Side-chain changes in a nanobody against a TPM domain-containing protein

Target, a TPM domain-containing protein from Burkholderiales: MTVALSFGQRLGRALKHWLATASAGRKAFPDTTLAAIERAISDGEQLHRAELRLILEHSLGLREAFQGLSNRERARQLFAQYGVWDTEENCGVLIYINLAEHQVDIVADRHVGRRIPAQQWQAICRTMTQGYASDEYHASTLKAIDALNDLLRLHFPSNGPRPNQLPNQPIVL

Starting nanobody (each chain is numbered sequentially): QLQLVESGGGLVQAGGSMRLSCAASRNVAGFIMGWHRQAPGKQRELVAKILDKYIKYADSVKGRFTISRDNTKNTVYLQMNSLKVEDTAVYYCAAFDLEEGPEYWGQGTQVTVSS

Predicted starting complex, target first:
Amino acid sequence: MTVALSFGQRLGRALKHWLATASAGRKAFPDTTLAAIERAISDGEQLHRAELRLILEHSLGLREAFQGLSNRERARQLFAQYGVWDTEENCGVLIYINLAEHQVDIVADRHVGRRIPAQQWQAICRTMTQGYASDEYHASTLKAIDALNDLLRLHFPSNGPRPNQLPNQPIVL
Amino acid sequence: QLQLVESGGGLVQAGGSMRLSCAASRNVAGFIMGWHRQAPGKQRELVAKILDKYIKYADSVKGRFTISRDNTKNTVYLQMNSLKVEDTAVYYCAAFDLEEGPEYWGQGTQVTVSS
């Protein structure tokens, strides 16, 4: 089929891209790194009132890539889809990582977003993107989460134990 | 600067339907748009939010209320069906730009559900 791809050839291409993407993602973020991220988020909730969620996506889907979906707009979609905006104090914070593009976006809900200037979010994102350019996925992500926890503690310090409202386990897409 | 104007509120009998509208003064396609309500003596609570195609509802209104938006008219709607007396409240439209905040609020529209 030199002129047009058959359904099977298109399916095979989609599967190949999906498998390569999943394999690369698992290599960059093995279970030990994901567990360390979960613990860093959980420990941070002892320091501040914000609710952190991390989503890792290897690459955009084919349709979204053709439609020009930005990393920032994708992060906003996932913020809504995974309920990060659904906290009692409007205190959800999403860390979104797109591995294929080495891009990181932080989306903060109303209570948190008003208090922290955009440059501080961008500096935390740059810690990760610079590390990813050097294949330092584990160290740069944990360093950024530590910095984020410190920033959140400064503005939204914890007043004692409270129920966790969002899961701490990273989502891998 | 963003202005939000709600309309469509009023008196309705229990079991009835009502549609609220929120007209924005400029393009809000990238905003989280939402409806909140405040009953007498209670705190303001979320009813529904929309960002792009993603929607969240409060548990108390799921299956009865529908939020939608028309970006060509910069308008967000709340269709309220199977209304109950406990839905009586002032309903507020809210908009939030995740990039630049602040959060914007309309003046509210009264919805009264009589038994």

Every structure and outcome here comes from computational prediction, and none has been measured.

1. What does L98W do in the binder's CDR3? Predicted affinity stays about level, and the starting design remains the parent. Leu98 rests against the target's Arg76, Phe79 and Val107. Tryptophan keeps these contacts and adds a hydrogen bond to the backbone of target Ala108, so the site appears to accept a larger hydrophobic group without rewarding it.

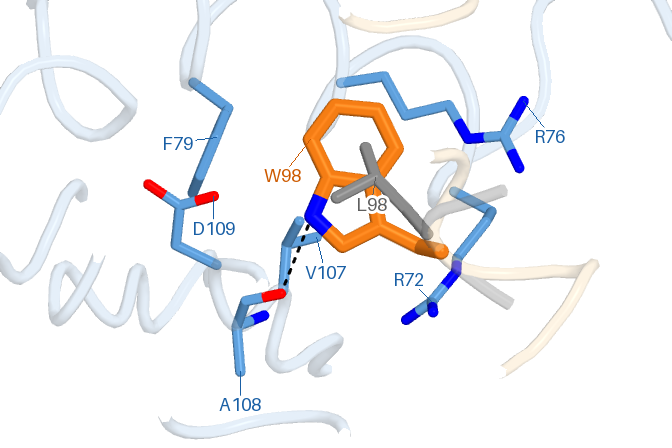
L98W near target Arg76, Phe79, Val107 and Ala108, with the old side chain gray, the new one orange and target residues blue. Only one of the repeated predictions is pictured each time, with dashes for its possible hydrogen bonds; the text follows the consensus of the predictions, so the two can differ.

2. What happens when E99D shortens the neighbouring acid? The design ranks better and becomes the parent. Like glutamate, Asp99 forms salt bridges with the target's Arg72 and Arg76, but it also packs against Arg76. The shorter side chain may hold its charge more snugly against these helical arginines.

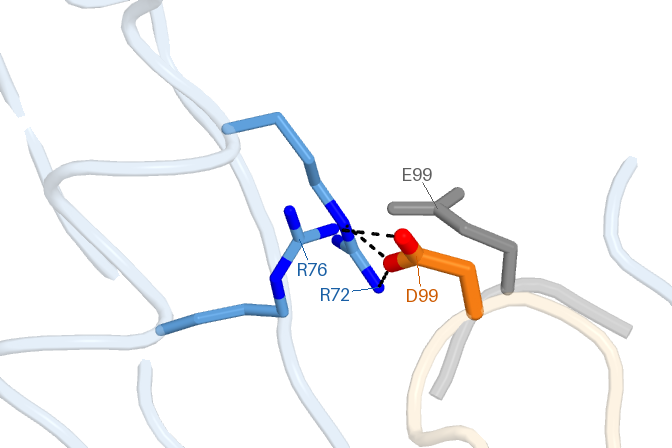
E99D beside target Arg72 and Arg76.

3. How does the binder fare with D52K in CDR2 and D99S in CDR3? Predicted affinity falls sharply, and the parent is kept. Asp52 only grazes target Ala80, whereas Asp99 pairs with target Arg72 and Arg76. The variant cannot be placed reliably. Removing acids and adding a lysine near arginines is plausibly unfavorable, though neither change can be blamed alone.

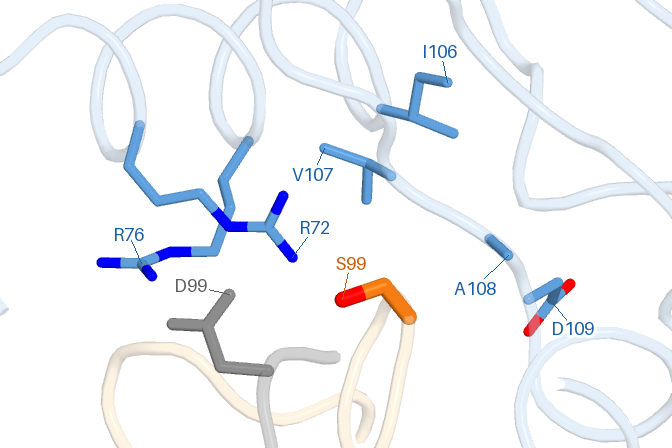
D99S laid onto the parent's pose, near target Arg72 and Arg76.

4. What comes of pairing L51Y with Y54R in CDR2? The ranking hardly moves, so neither is retained. Tyr51 keeps leucine's contacts with target Ala80 and Trp85 but loses Phe79. Arg54 packs where tyrosine did and adds hydrogen bonds to the target backbone at Ala80 and Gln81. Gains and losses may cancel, or each may matter little.

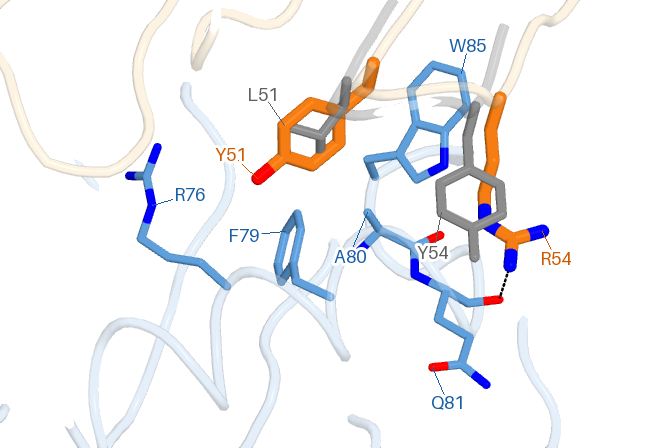
L51Y and Y54R with target Phe79, Ala80, Gln81 and Trp85.

5. And what of Y54S alone? The modelled interaction is about as strong as before, and the parent stands. Serine gives up the ring's contact with target Gln81, but still meets Ala80 and Trp85 and hydrogen bonds to the Ala80 backbone. A large side chain seems optional here.

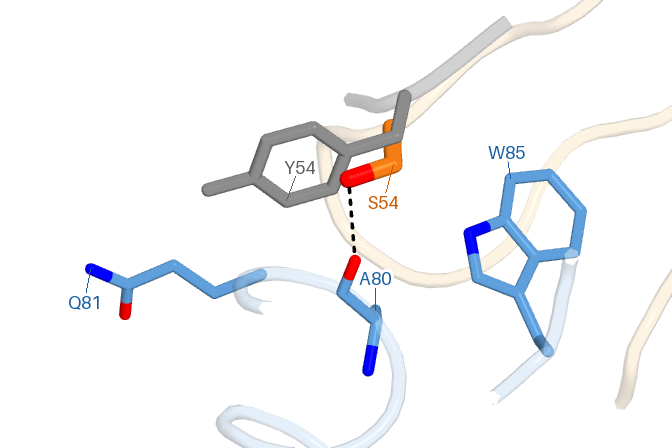
Y54S beside target Ala80, Gln81 and Trp85.

6. How do F96L and L98K affect CDR3? The variant ranks far worse and is dropped. In the parent, Phe96 lies against the target's Asp109 and Arg110, and Leu98 against its Arg76, Phe79 and Val107. No dependable arrangement emerges for the variant. Lysine may be ill suited to a hydrophobic patch bordered by arginine, and losing the aromatic ring could also contribute.

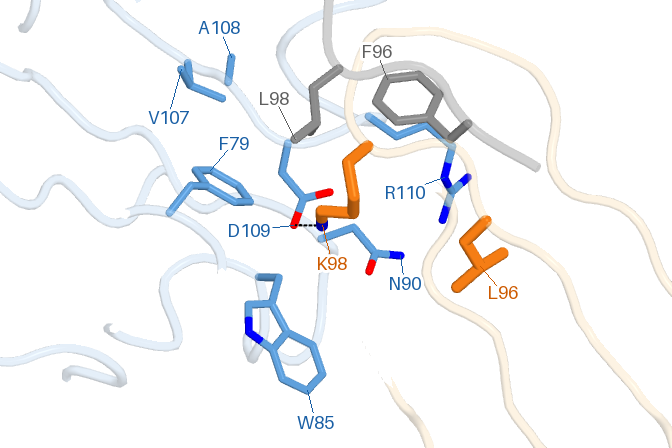
F96L and L98K near target Phe79, Val107, Asp109 and Arg110.

7. What follows from I50L in CDR2 with E103L in CDR3? Predicted affinity is essentially unchanged, and the parent stays. Either residue at binder position 50 only brushes target Trp85. Leu103 trades glutamate's salt bridge with target Arg110 for packing against Arg114, which suggests that this bridge is dispensable.

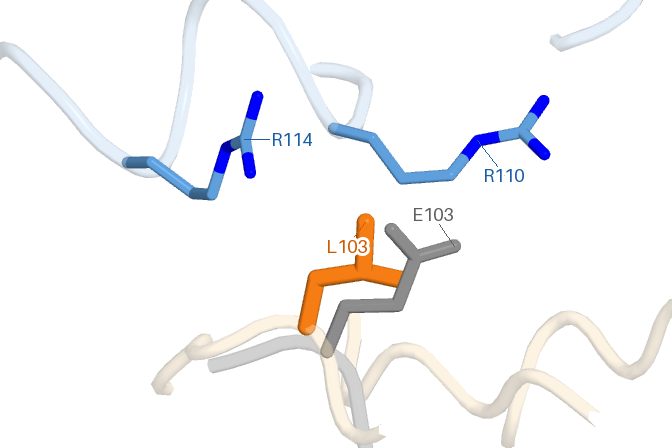
E103L with target Arg110 and Arg114.

8. What does D52L do in CDR2? The modelled interaction gets much stronger, making this the new parent. Aspartate scarcely reaches target Ala80, while leucine settles against Gln77 on the same helix. An uncharged side chain probably lies against this surface more easily than an acid that has no salt bridge to repay the loss of surrounding water.

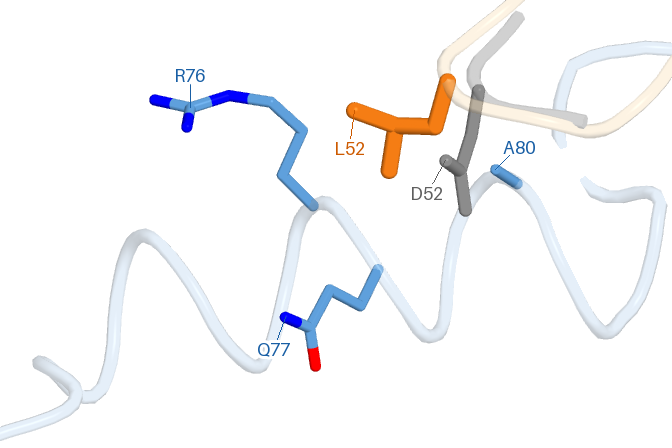
D52L beside target Arg76, Gln77 and Ala80.

9. How does D99I play out in CDR3? Predicted affinity falls, so Asp99 stays. Isoleucine touches target Arg72 but cannot form aspartate's salt bridges with Arg72 and Arg76. The binder's Leu98 also loses its contacts with those arginines. New salt bridges from binder Asp97 and Glu103 apparently do not compensate, pointing to a preference for negative charge at position 99 itself.

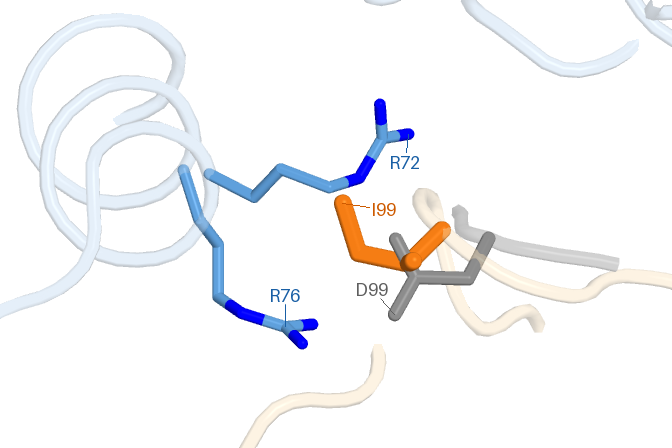
D99I near target Arg72 and Arg76.

10. What is the effect of I32Y in CDR1? The design ranks worse and is set aside. Ile32 packs against the target's Trp85 and Arg110. Tyrosine stays on Trp85 and hydrogen bonds to its backbone, but loses Arg110, while binder Phe96 parts from target Asp109. The bulkier ring may disturb the local fit.

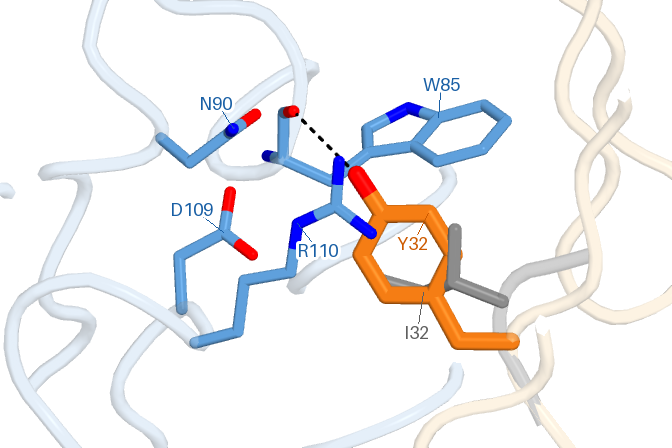
I32Y with target Trp85, Asp109 and Arg110.

11. What happens when I32D is combined with L52Y? Predicted affinity rises, and both changes enter the parent. Where leucine meets only target Gln77, Tyr52 also packs against Arg76 and Ala80 and hydrogen bonds to Glu73 and Arg76. Binder Asp32 exchanges isoleucine's packing on target Arg110 for a salt bridge, but sits close to the like charge of target Asp109. This round alone cannot divide the credit.

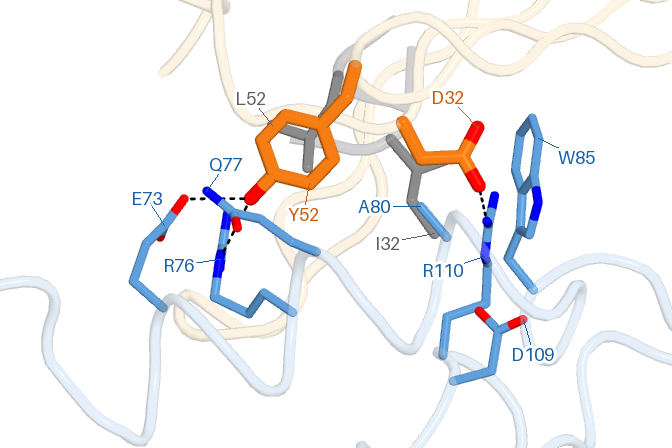
I32D and L52Y among target Glu73, Arg76, Gln77, Asp109 and Arg110.

12. Where do F96V and L98D take the design? The modelled interaction gets far weaker, and the parent is unchanged. Phe96 and Leu98 cover target residues including Arg110, Phe79 and Val107, but the variant has no trustworthy placement to compare. As in round 6, a smaller residue at 96 accompanies a charge at 98, so lost hydrophobic packing at either or both is a likely cause.

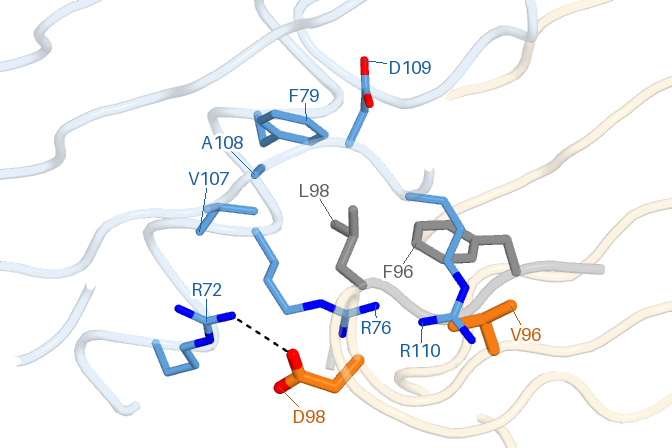
F96V and L98D near target Arg76, Phe79, Val107 and Arg110.

13. What does Y52L do with the binder's Asp32 in place? Predicted affinity falls steeply, so Tyr52 is kept. Leucine retains only the contact with target Gln77, giving up the wider packing and the hydrogen bonds to Glu73 and Arg76. This isolates the tyrosine's contribution and suggests that it drove the gain in round 11, perhaps despite Asp32.

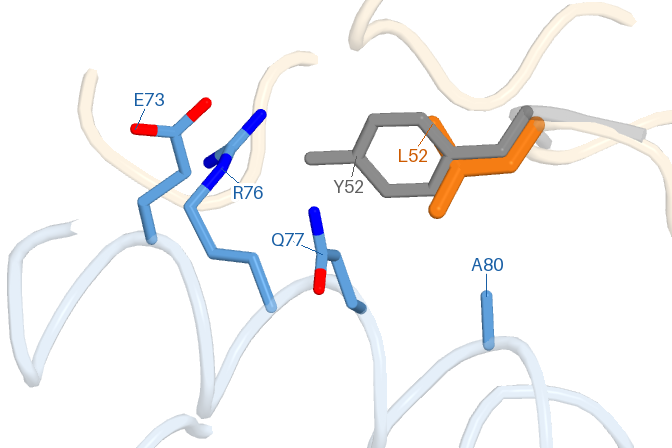
Y52L beside target Glu73, Arg76, Gln77 and Ala80.

14. How about I55F in CDR2 together with E103M in CDR3? The variant ranks about level with the parent and is not adopted. Phe55, like isoleucine, makes only glancing contact with target Trp85. Met103 leans on target Arg110 in place of glutamate's salt bridge, again implying that this position needs no charge.

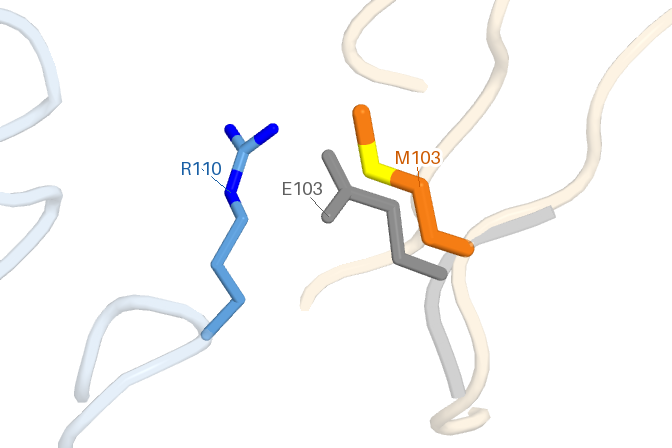
E103M next to target Arg110.

15. What comes of adding a methyl group to CDR1 with G30A? Predicted affinity holds steady, and the parent keeps glycine. Both residues hydrogen bond to target Arg76 through their backbone, which probably explains why the small side chain makes little difference.

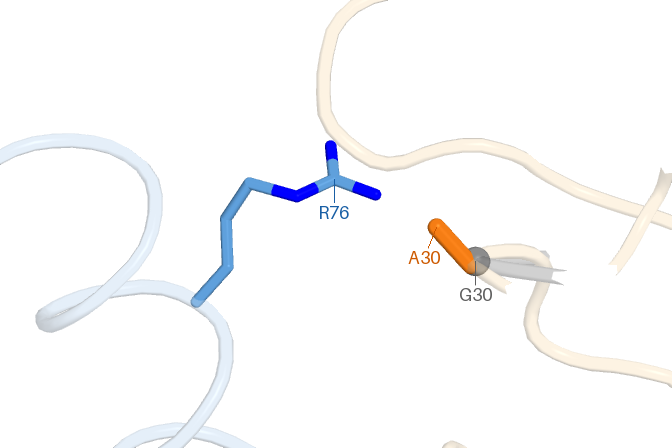
G30A near target Arg76.

16. What do D32I in CDR1 and P102L in CDR3 do together? The modelled interaction gets stronger, and both are carried forward. Ile32 stays against target Trp85, replaces the salt bridge to Arg110 with packing, and removes the negative charge near target Asp109. Binder Phe96 gains contact with target Gly113, although Tyr52 in the binder loses target Glu73 and Ala80. Relief of charge repulsion may explain the gain. Neither proline nor leucine at 102 touches the target consistently, so direct contacts cannot explain any part it plays.

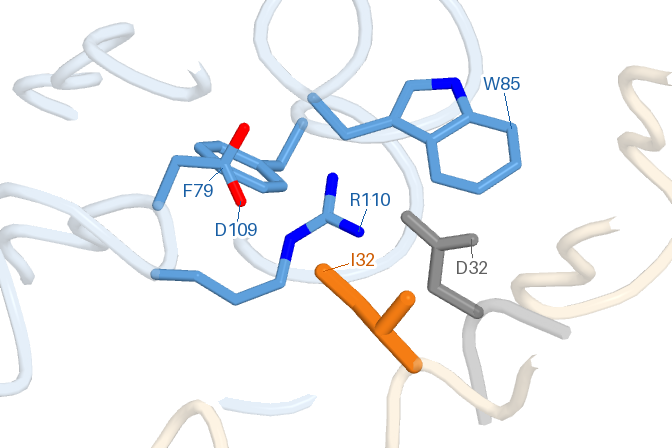
D32I with target Trp85, Asp109 and Arg110.

The best design overall comes from round 16. It carries D52Y, E99D and P102L, ranks far better than the starting nanobody, and has a confidently predicted interface.

Final sequence: QLQLVESGGGLVQAGGSMRLSCAASRNVAGFIMGWHRQAPGKQRELVAKILYKYIKYADSVKGRFTISRDNTKNTVYLQMNSLKVEDTAVYYCAAFDLDEGLEYWGQGTQVTVSS

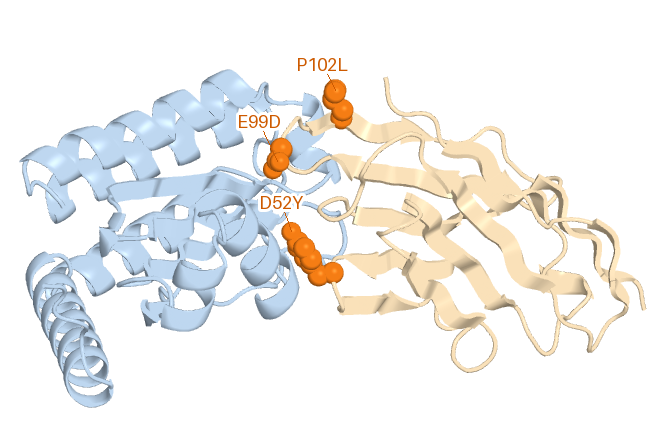
The whole final complex, with the target pale blue, the binder pale orange and side chains that differ from the start as orange spheres.

What, then, does this target want from a binder? Along the target helix bearing Arg72, Arg76 and Gln77, the predictions favor tyrosine at binder position 52, for packing and hydrogen bonding, and an acid at 99, preferably aspartate. They also favor hydrophobic side chains at binder positions 32, 96 and 98: isoleucine against target Trp85 and Arg110, phenylalanine against Asp109 and Arg110, and leucine or tryptophan against Phe79 and Val107.

The binder's Lys49 and Lys56 form salt bridges with target Asp86 in the final model, though neither is varied. Its Leu51 and Tyr54 cover target Ala80 and Trp85 but tolerate the replacements tried, as do binder positions 30, 50, 55 and 103. The predictions argue against removing the acid at 99, placing one at 52, or putting tyrosine, and probably aspartate, at 32. They strongly disfavor shrinking position 96 while introducing a charge at 98.